Student: The starting design is an antibody Fv set against a cyclophilin-like domain-containing protein from Actinomycetes.

The Fv sequence is: VH: QVQLVQSGAEVKKPGASVKVSCKASGYTFTDHWLHWVRQAPGQGLEWMGRIYPEDGFAKYAPRLQDRVTMTRDTSTSTVYMELSSLRSEDTAVYYCARLVSTPRNYRDVWGQGTTVTVSS VL: DVVMTQSPLSLPVTLGQPASISCKSSQSLENYLFGNLLNWFQQRPGQSPRRLIYKASDRDSGVPDRFSGSGSGTDFTLKISRVEAEDVGVYYCMQMQQFPLTFGQGTRLEIK

The target sequence is: MGTAIRFRNVHTFIDVTIDEDNPTVRSLIDQLPLTNLNFADNAGLEKLVRLPHKLTIAGSPASGIHPGDLICFTPWNSIAFWYDPAGYKPNKKLVHLGRYRATMTQLEQITAAPVTAEVLTA

Co-folded model of the target and the binder:
Amino acid sequence: MGTAIRFRNVHTFIDVTIDEDNPTVRSLIDQLPLTNLNFADNAGLEKLVRLPHKLTIAGSPASGIHPGDLICFTPWNSIAFWYDPAGYKPNKKLVHLGRYRATMTQLEQITAAPVTAEVLTA
Amino acid sequence: QVQLVQSGAEVKKPGASVKVSCKASGYTFTDHWLHWVRQAPGQGLEWMGRIYPEDGFAKYAPRLQDRVTMTRDTSTSTVYMELSSLRSEDTAVYYCARLVSTPRNYRDVWGQGTTVTVSS
Amino acid sequence: DVVMTQSPLSLPVTLGQPASISCKSSQSLENYLFGNLLNWFQQRPGQSPRRLIYKASDRDSGVPDRFSGSGSGTDFTLKISRVEAEDVGVYYCMQMQQFPLTFGQGTRLEIK
């Protein structure tokens, strides 16, 4: 439960704290490190990327969205840094992966160059 | 009682700069984007950009990015829009607005507008 | 940029009659999570704009039920079922799907 994932590029990094143990977050960790992740903005709400390898979804609970969440959208096999202050109701297509803190500058910078995701070791 | 209150009317000459203020109250200032939208006389609305007050990050409309600067002062809950190298075409009412994409819990709020007149 | 085209630009209406305003976008406004990110605003003479409709069809708090929005993708409509004197003003659509945010040209509604 003290596991963190660092998302970094040449400009910045954002660390995600894993605060929930579910099959999807375990599947993500098992794929790390991932390189060449090209995050893009969606409508001023989130910074997202489609992952190259399928995540395990079965057995993971539905999630809502709050600012500061890292969320999986299962139909796209994507993960996103959510930052819009409005929330969203629990939906079976959404799985919570973790929590992060970042400035808007860091969120813009994460989309500016390819990202490497890796587990931070203690 | 969410309110956005803007500074008063300005008259400027071509080539000058103008700085319009927008003071927010009634909500957590640092949690929401503030936008600037202008409207030339008899014309429609033009989005100029937005600022995130928590860290001051701003995104500008490409047409204006070379001349517009948005800043904020968190101690006074105030955002500023500065437009430089003014032209007669910049004569407009300038609005600040809290605009929300997914407004389940939040409403849009507009300032009263600030008239900027650019004349020789 | 996403171009927003409104029609008509001038809309004289008899009091108590319906009104309909079209807004077309040059690109789809559909968001995969939130539906169509298209808002409608009313600007009464001498006033700041006021949001009427968000997400193409959701009425904002305090907006009379005679206002309704519909449409999807690139084609959207604002309807007023029975125009009242207080509805005089200019109506704008605005998209929030892509930056820069863009407005339609406006539709001036007047009582004839």
């Amino acid at each position: 439960m003290g596991t963190a994932i660092r998302f970094r590029n040449v400009h910045t990094f954002i660390d995600v704290t894993i605060d929930e143990d579910n099959p999807t977050v375990r599947s993500l960790i098992d794929q790390l490190p991932l390189t060449n992740l090209n995050f893009a903005d969606n409508a001023g709400l989130e910074k997202l990327v489609r992952l190259p390898h399928k995540l395990t979804i079965a057995g993971s609970p539905a999630s809502g969205i709050h600012p500061g969440d890292l969320i999986c959208f299962t139909p796209w096999n994507s993960i996103a840094f959510w930052y819009d202050p409005a929330g969203y109701k629990p939906n079976k297509k959404l799985v919570h992966l973790g929590r992060y803190r970042a400035t808007m500058t860091q969120l813009e910078q994460i989309t500016a160059a390819p990202v490497t995701a890796e587990v931070l070791t203690a | 009682q969410v309110q956005l209150v803007q500074s008063g009317a300005e008259v400027k000459k071509p080539g000058a700069s103008v700085k319009v203020s927008c003071k927010a109250s009634g909500y957590t200032f640092t949690d929401h984007w503030l936008h600037w939208v202008r409207q030339a006389p008899g014309q429609g609305l033009e989005w100029m950009g937005r600022i995130y007050p928590e860290d001051g990050f701003a995104k500008y409309a490409p047409r204006l990015q070379d001349r517009v600067t948005m800043t904020r002062d968190t101690s006074t809950s105030t955002v500023y829009m500065e437009l430089s190298s003014l032209r007669s075409e910049d004569t407009a009412v300038y609005y600040c607005a809290r605009l929300v994409s997914t407004p389940r819990n939040y409403r849009d709020v507009w300032g009263q507008g600030t008239t900027v007149t650019v004349s020789s | 940029d996403v171009v927003m085209t409104q029609s008509p630009l001038s809309l004289p209406v008899t009091l108590g009659q319906p009104a309909s305003i079209s807004c077309k976008s040059s690109q789809s406004l559909e968001n995969y999570l939130f539906g169509n990110l298209l808002n409608w605003f009313q600007q009464r003479p001498g006033q700041s704009p006021r949001r009427l409709i968000y997400k193409a069809s959701d009425r904002d708090s305090g907006v009379p039920d005679r206002f309704s929005g519909s449409g999807s993708g690139t084609d959207f409509t604002l309807k007023i079922s029975r125009v009242e004197a207080e509805d005089v003003g200019v109506y704008y659509c605005m998209q929030m799907q892509q930056f820069p945010l863009t407005f339609g040209q406006g539709t001036r509604l007047e009582i004839k």

How does the design sit?

Tutor: It rests mainly on two patches. In CDR-L1, VL Y32, L33 and F34 lie against a largely aromatic surface that includes target F73, W76, W82 and Y88, while VL N31 hydrogen-bonds to target N42. At the other patch, VH W33, Y52, D55 and F57 gather around target M104. Numbering is sequential along each chain, with no antibody scheme applied. Every structure and every effect on binding here comes from computation, not measurement.

Student: The first variant combines VH R50T and D55V in CDR-H2. The arginine grazes target G44 and Y83. The aspartate lies against target T103 and M104 and hydrogen-bonds to the backbone of M104 and T105. What happens?

Tutor: Computed binding goes down sharply, so the starting design remains our template, the best design so far. No reliable pose emerges. Valine cannot make the aspartate's hydrogen bonds, a plausible cause, but either replacement could be responsible.

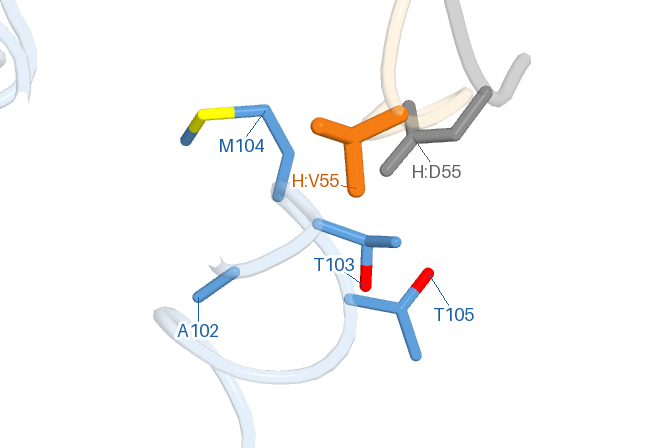
VH D55V is overlaid on the earlier pose near target A102, T103, M104 and T105, with the old side chain gray, the new one orange and target residues blue. Here and below, any dashes link polar atoms that lie close in one sampled model; the discussion ignores those that don't recur across predictions.

Student: What about VH F57R with VL Q97I? The phenylalanine rests on target M104 and E108, and the glutamine brushes target N42 and A43.

Tutor: Computed binding goes far down, and the Fv cannot be placed with confidence. A charged side chain may suit the methionine less well than a nonpolar ring, though the two effects cannot be separated.

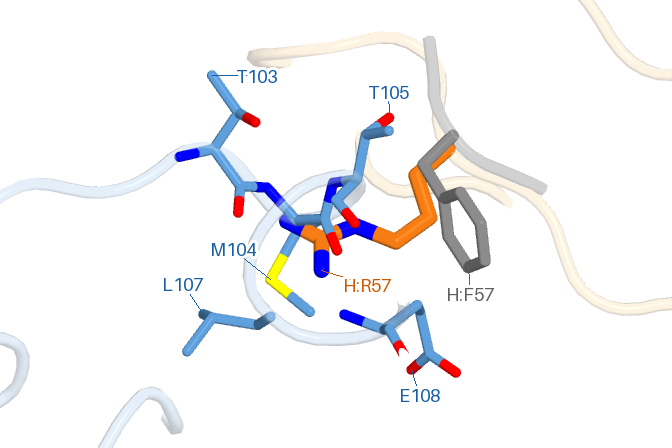
VH F57R is overlaid on the earlier pose near target M104, T105 and E108.

Student: And VH W33L with VL Q97F? The tryptophan contacts target M104, and the glutamine again just reaches target N42 and A43.

Tutor: The pair sends computed binding steeply down. There is no dependable pose to interpret. Losing a ring at VH 33 might matter, as might crowding at VL 97.

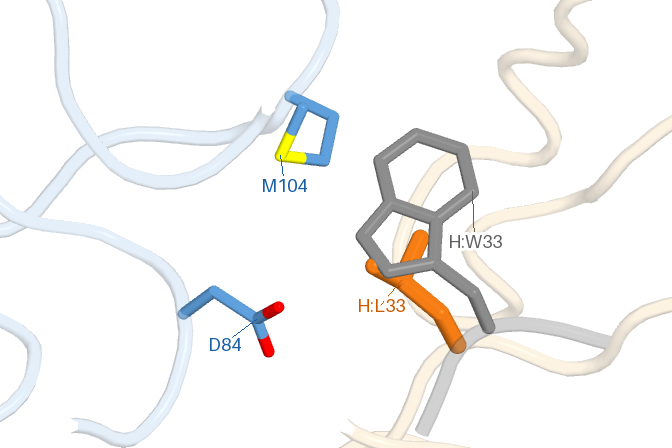
VH W33L is shown with target D84 and M104.

Student: Suppose that CDR-H1 tryptophan on target M104 is replaced alone, as VH W33F?

Tutor: Computed binding goes up, and this variant becomes the template. Phenylalanine keeps the contact with target M104 and adds Y83. The smaller ring probably fits the space better while still offering a flat, nonpolar face.

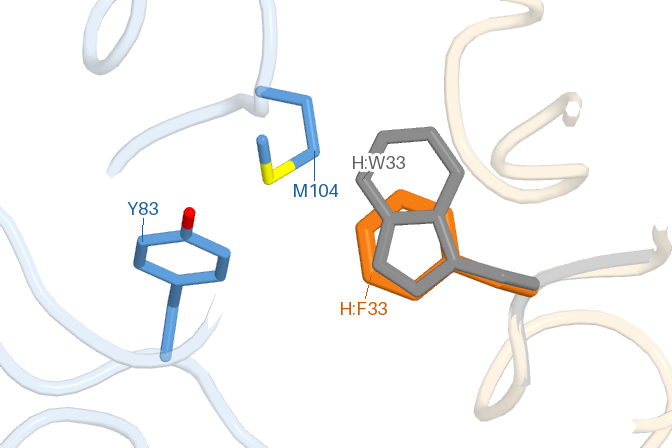
VH W33F is shown with target Y83 and M104.

Student: VH Y52, in CDR-H2, also leans on target M104. What does VH Y52H do?

Tutor: Computed binding stays about level, so the template keeps tyrosine. Histidine still meets the methionine, suggesting that either ring can serve. Elsewhere, VH T102 loses a hydrogen bond to target D84, and VH Y106 loses contact with target P85.

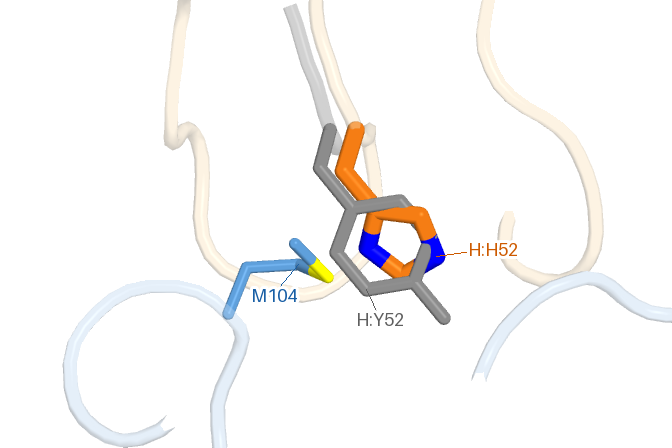
VH Y52H is shown beside target M104.

Student: How about VH P103T in CDR-H3 with VL M96L in CDR-L3? The proline has no consistent target contact, and the methionine skims target A43.

Tutor: Computed binding goes up, and both replacements enter the template. The threonine just reaches target A86, and the leucine skims A43 as before. The contacts of VH T102 with target D84 and VH Y106 with target P85 disappear here too. These changes do not explain the gain, and neither replacement can be credited alone.

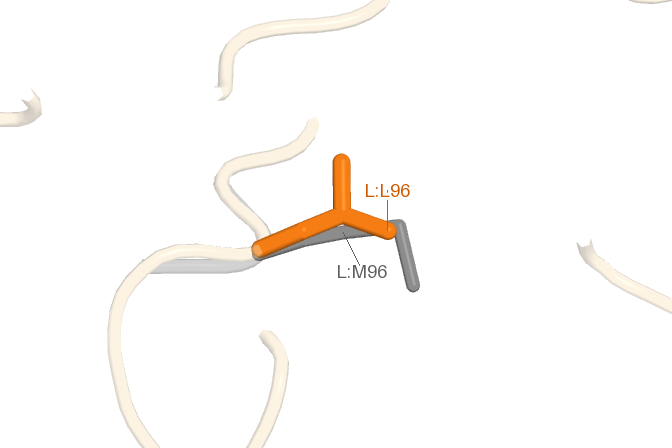
VL M96L is shown with no target residue near enough to draw.

Student: Neither VH E54 in CDR-H2 nor VL L101 in CDR-L3 touches the target steadily. What comes of VH E54G with VL L101R?

Tutor: With this pair, computed binding goes up, and both are carried forward. The glycine makes no lasting contact, but the arginine hydrogen-bonds to the backbone of target A43, and VL L33 picks up target L94. Arginine's long side chain can donate a bond to a carbonyl, as leucine cannot. That may contribute, although this variant does not isolate it.

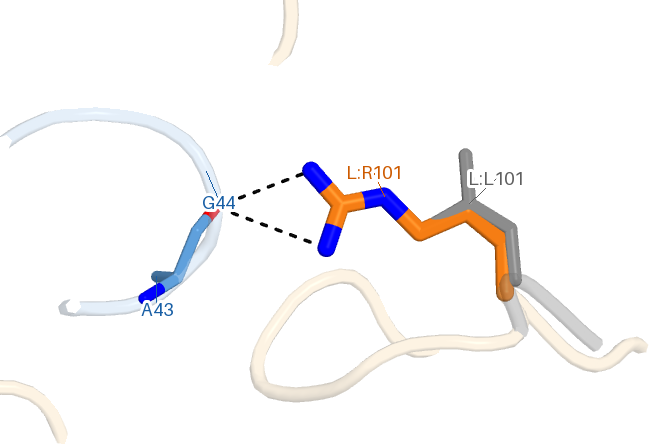
VL L101R is shown with target A43 and G44.

Student: What does VH Y52H do on this template, where the tyrosine still lies against target M104?

Tutor: This time computed binding goes up, and histidine joins the template. It keeps the methionine contact, while VH H32 comes to rest on target P85. Since the same replacement is neutral on the earlier template, its value seems to depend on the surroundings, perhaps including the nearby glycine at VH 54.

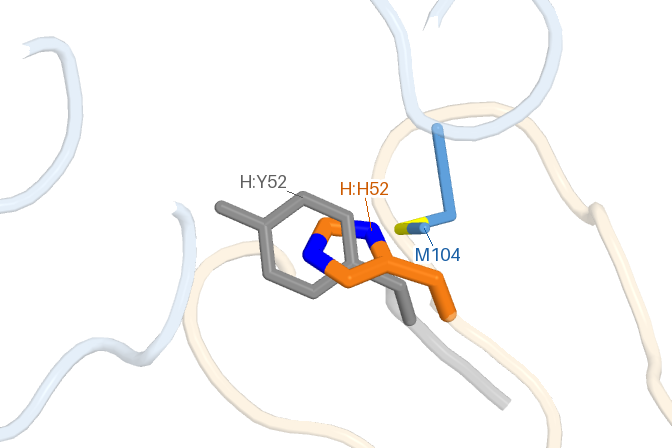
VH Y52H is shown with target M104.

Student: VL L96 only brushes target A43. How does VL L96N fare?

Tutor: Computed binding hardly moves, and leucine stays. Asparagine makes the same glancing contact, while VL F99 loses its contact with target G44. The position appears too loosely engaged for this change in polarity to matter much.

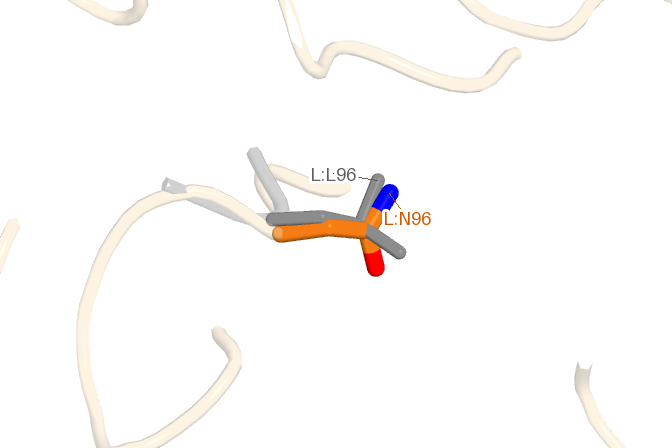
VL L96N is shown with no target residue within drawing range.

Student: VH F57 now covers target M104, T105 and E108. What follows from VH F57I?

Tutor: Computed binding goes down a long way. Isoleucine reaches only target M104, and VH D55 loses its hydrogen bonds to target T105. A contact gained between VL Y32 and target L48 does not compensate. Being hydrophobic is apparently not enough: the broad ring probably spans this helical patch and helps keep the aspartate in place.

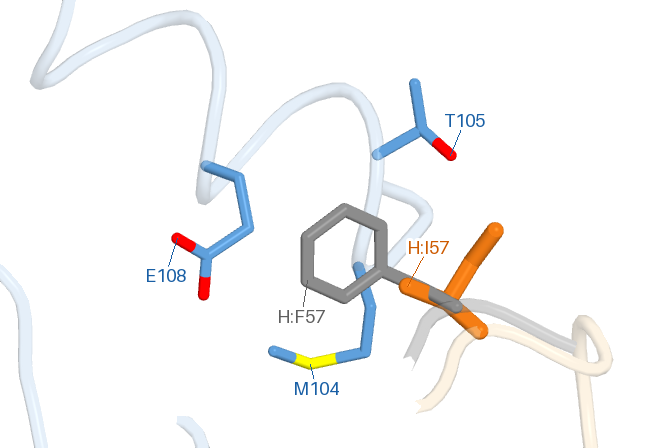
VH F57I is shown with target M104, T105 and E108.

Student: In the template, VH D55 contacts target T103 and M104, and hydrogen-bonds to the backbone of M104 and T105 and to the T105 side chain. What about VH D55Y?

Tutor: That replacement alone takes computed binding far down, leaving no trustworthy pose. A small carboxylate suits the backbone NH groups exposed at the start of a helix. Bulky tyrosine probably cannot cap the helix that way.

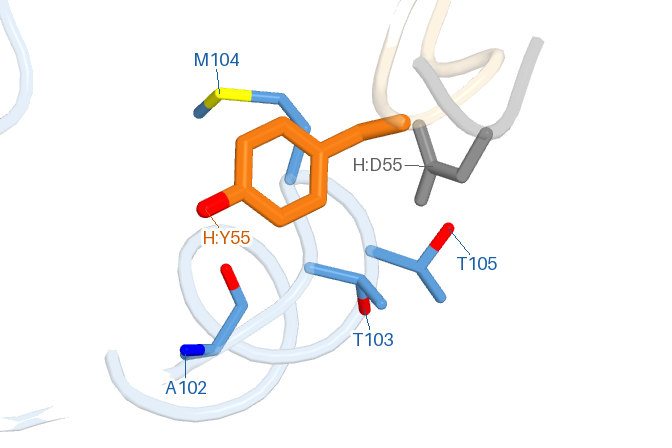
VH D55Y is overlaid on the earlier pose near target A102, T103, M104 and T105.

Student: And VH R107L, where the CDR-H3 arginine has no persistent contact with the target?

Tutor: Computed binding is essentially unchanged, so the template stands. Leucine finds no steady partner either, which may be why removing the charge matters so little.

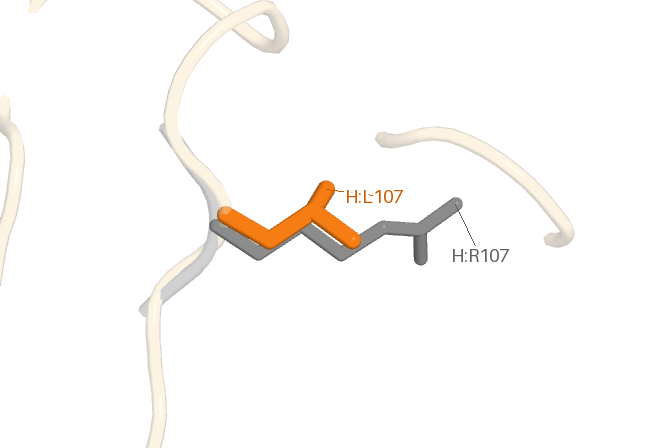
VH R107L is shown with no target residue close enough to include.

Student: What if VH D55E and F57L come together? The aspartate bonds to target M104 and T105, and the ring spans target M104, T105 and E108.

Tutor: Computed binding goes down heavily. Glutamate preserves the aspartate's contacts and hydrogen bonds, but leucine touches only target M104. The resemblance to VH F57I points toward the missing ring, although the longer acid could carry its own cost.

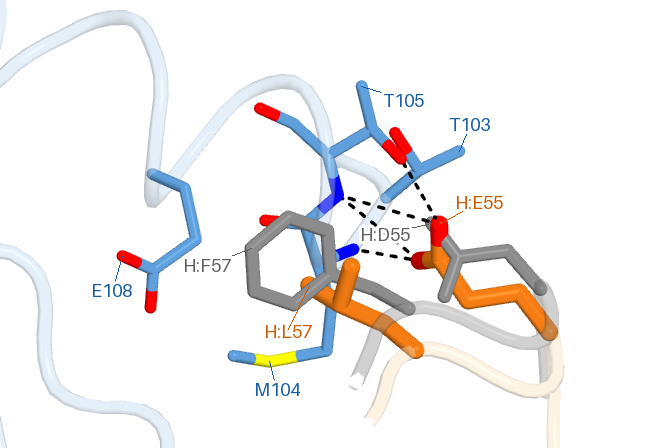
VH D55E and F57L are shown with target T103, M104, T105 and E108.

Student: VL R101 hydrogen-bonds to the backbone of target A43. What is the effect of VL R101L?

Tutor: Computed binding goes down, so arginine stays. The restored leucine has no stable target contact. This reversal isolates the arginine's contribution, which likely comes through that backbone bond. Whether VH E54G also helps remains open.

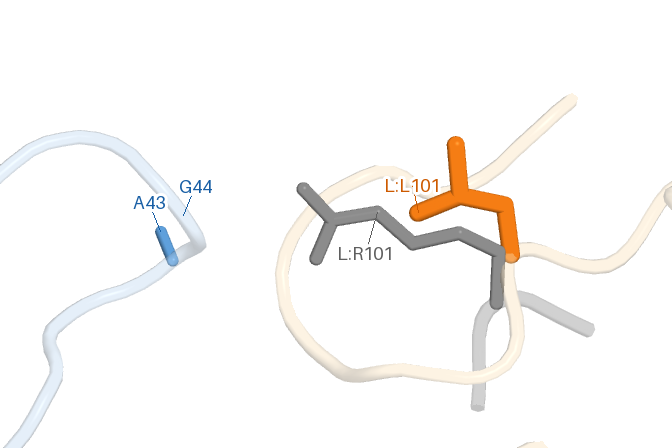
VL R101L is shown with target A43 and G44.

Student: VH T103 now sits against target A86. What does VH T103Q give?

Tutor: Computed binding holds roughly steady, and the template keeps threonine. Glutamine retains the contact and adds hydrogen bonds to the backbone of target A86 and G87. Those bonds may only repay the cost of shedding water and fixing a flexible side chain in place.

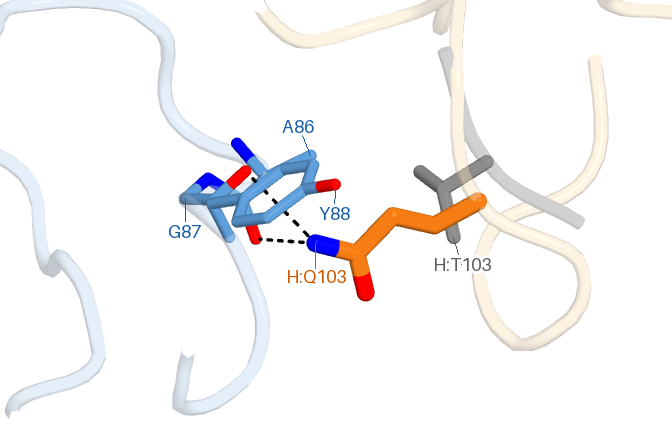
VH T103Q is shown with target A86, G87 and Y88.

Student: Which design is best overall?

Tutor: The current template, which carries VH W33F, Y52H, E54G and P103T with VL M96L and L101R. Its computed binding is far above that of the start, and its interface is predicted with confidence.

Its sequence is: VH: QVQLVQSGAEVKKPGASVKVSCKASGYTFTDHFLHWVRQAPGQGLEWMGRIHPGDGFAKYAPRLQDRVTMTRDTSTSTVYMELSSLRSEDTAVYYCARLVSTTRNYRDVWGQGTTVTVSS VL: DVVMTQSPLSLPVTLGQPASISCKSSQSLENYLFGNLLNWFQQRPGQSPRRLIYKASDRDSGVPDRFSGSGSGTDFTLKISRVEAEDVGVYYCMQLQQFPRTFGQGTRLEIK

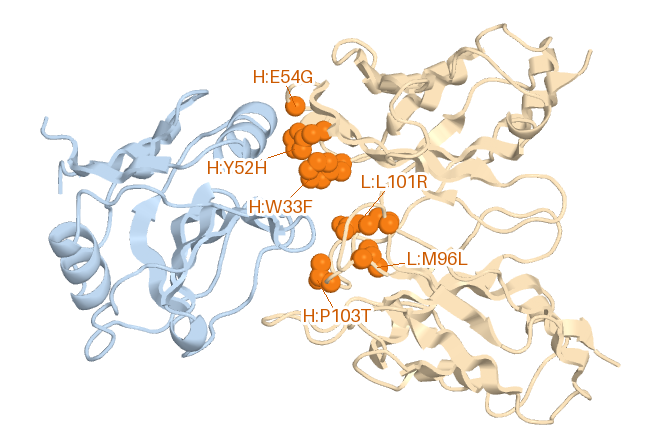
The whole final complex is shown with the target pale blue, the binder pale orange and the side chains that differ from the start as orange spheres.

Student: So what does this target want from a binder?

Tutor: The predictions favor rings around target M104: phenylalanine at VH 33, histidine at VH 52 in the final setting, and especially phenylalanine at VH 57, which also covers target T105 and E108. Alongside them, they favor aspartate at VH 55 to accept hydrogen bonds from the start of the helix, and arginine at VL 101 to reach the backbone of target A43.

VL N31, Y32, L33 and F34 carry the other patch, combining nonpolar contact with hydrogen bonds to target N42, E46 and Y88. No variant replaces them, so their alternatives are unknown. VL 96, VH 103 and VH 107 look more tolerant.

The predictions argue against an aliphatic side chain at VH 57, a bulky ring at VH 55 and leucine at VL 101. They also caution against assuming that an extra hydrogen bond always helps, or that a replacement behaves alike on every template.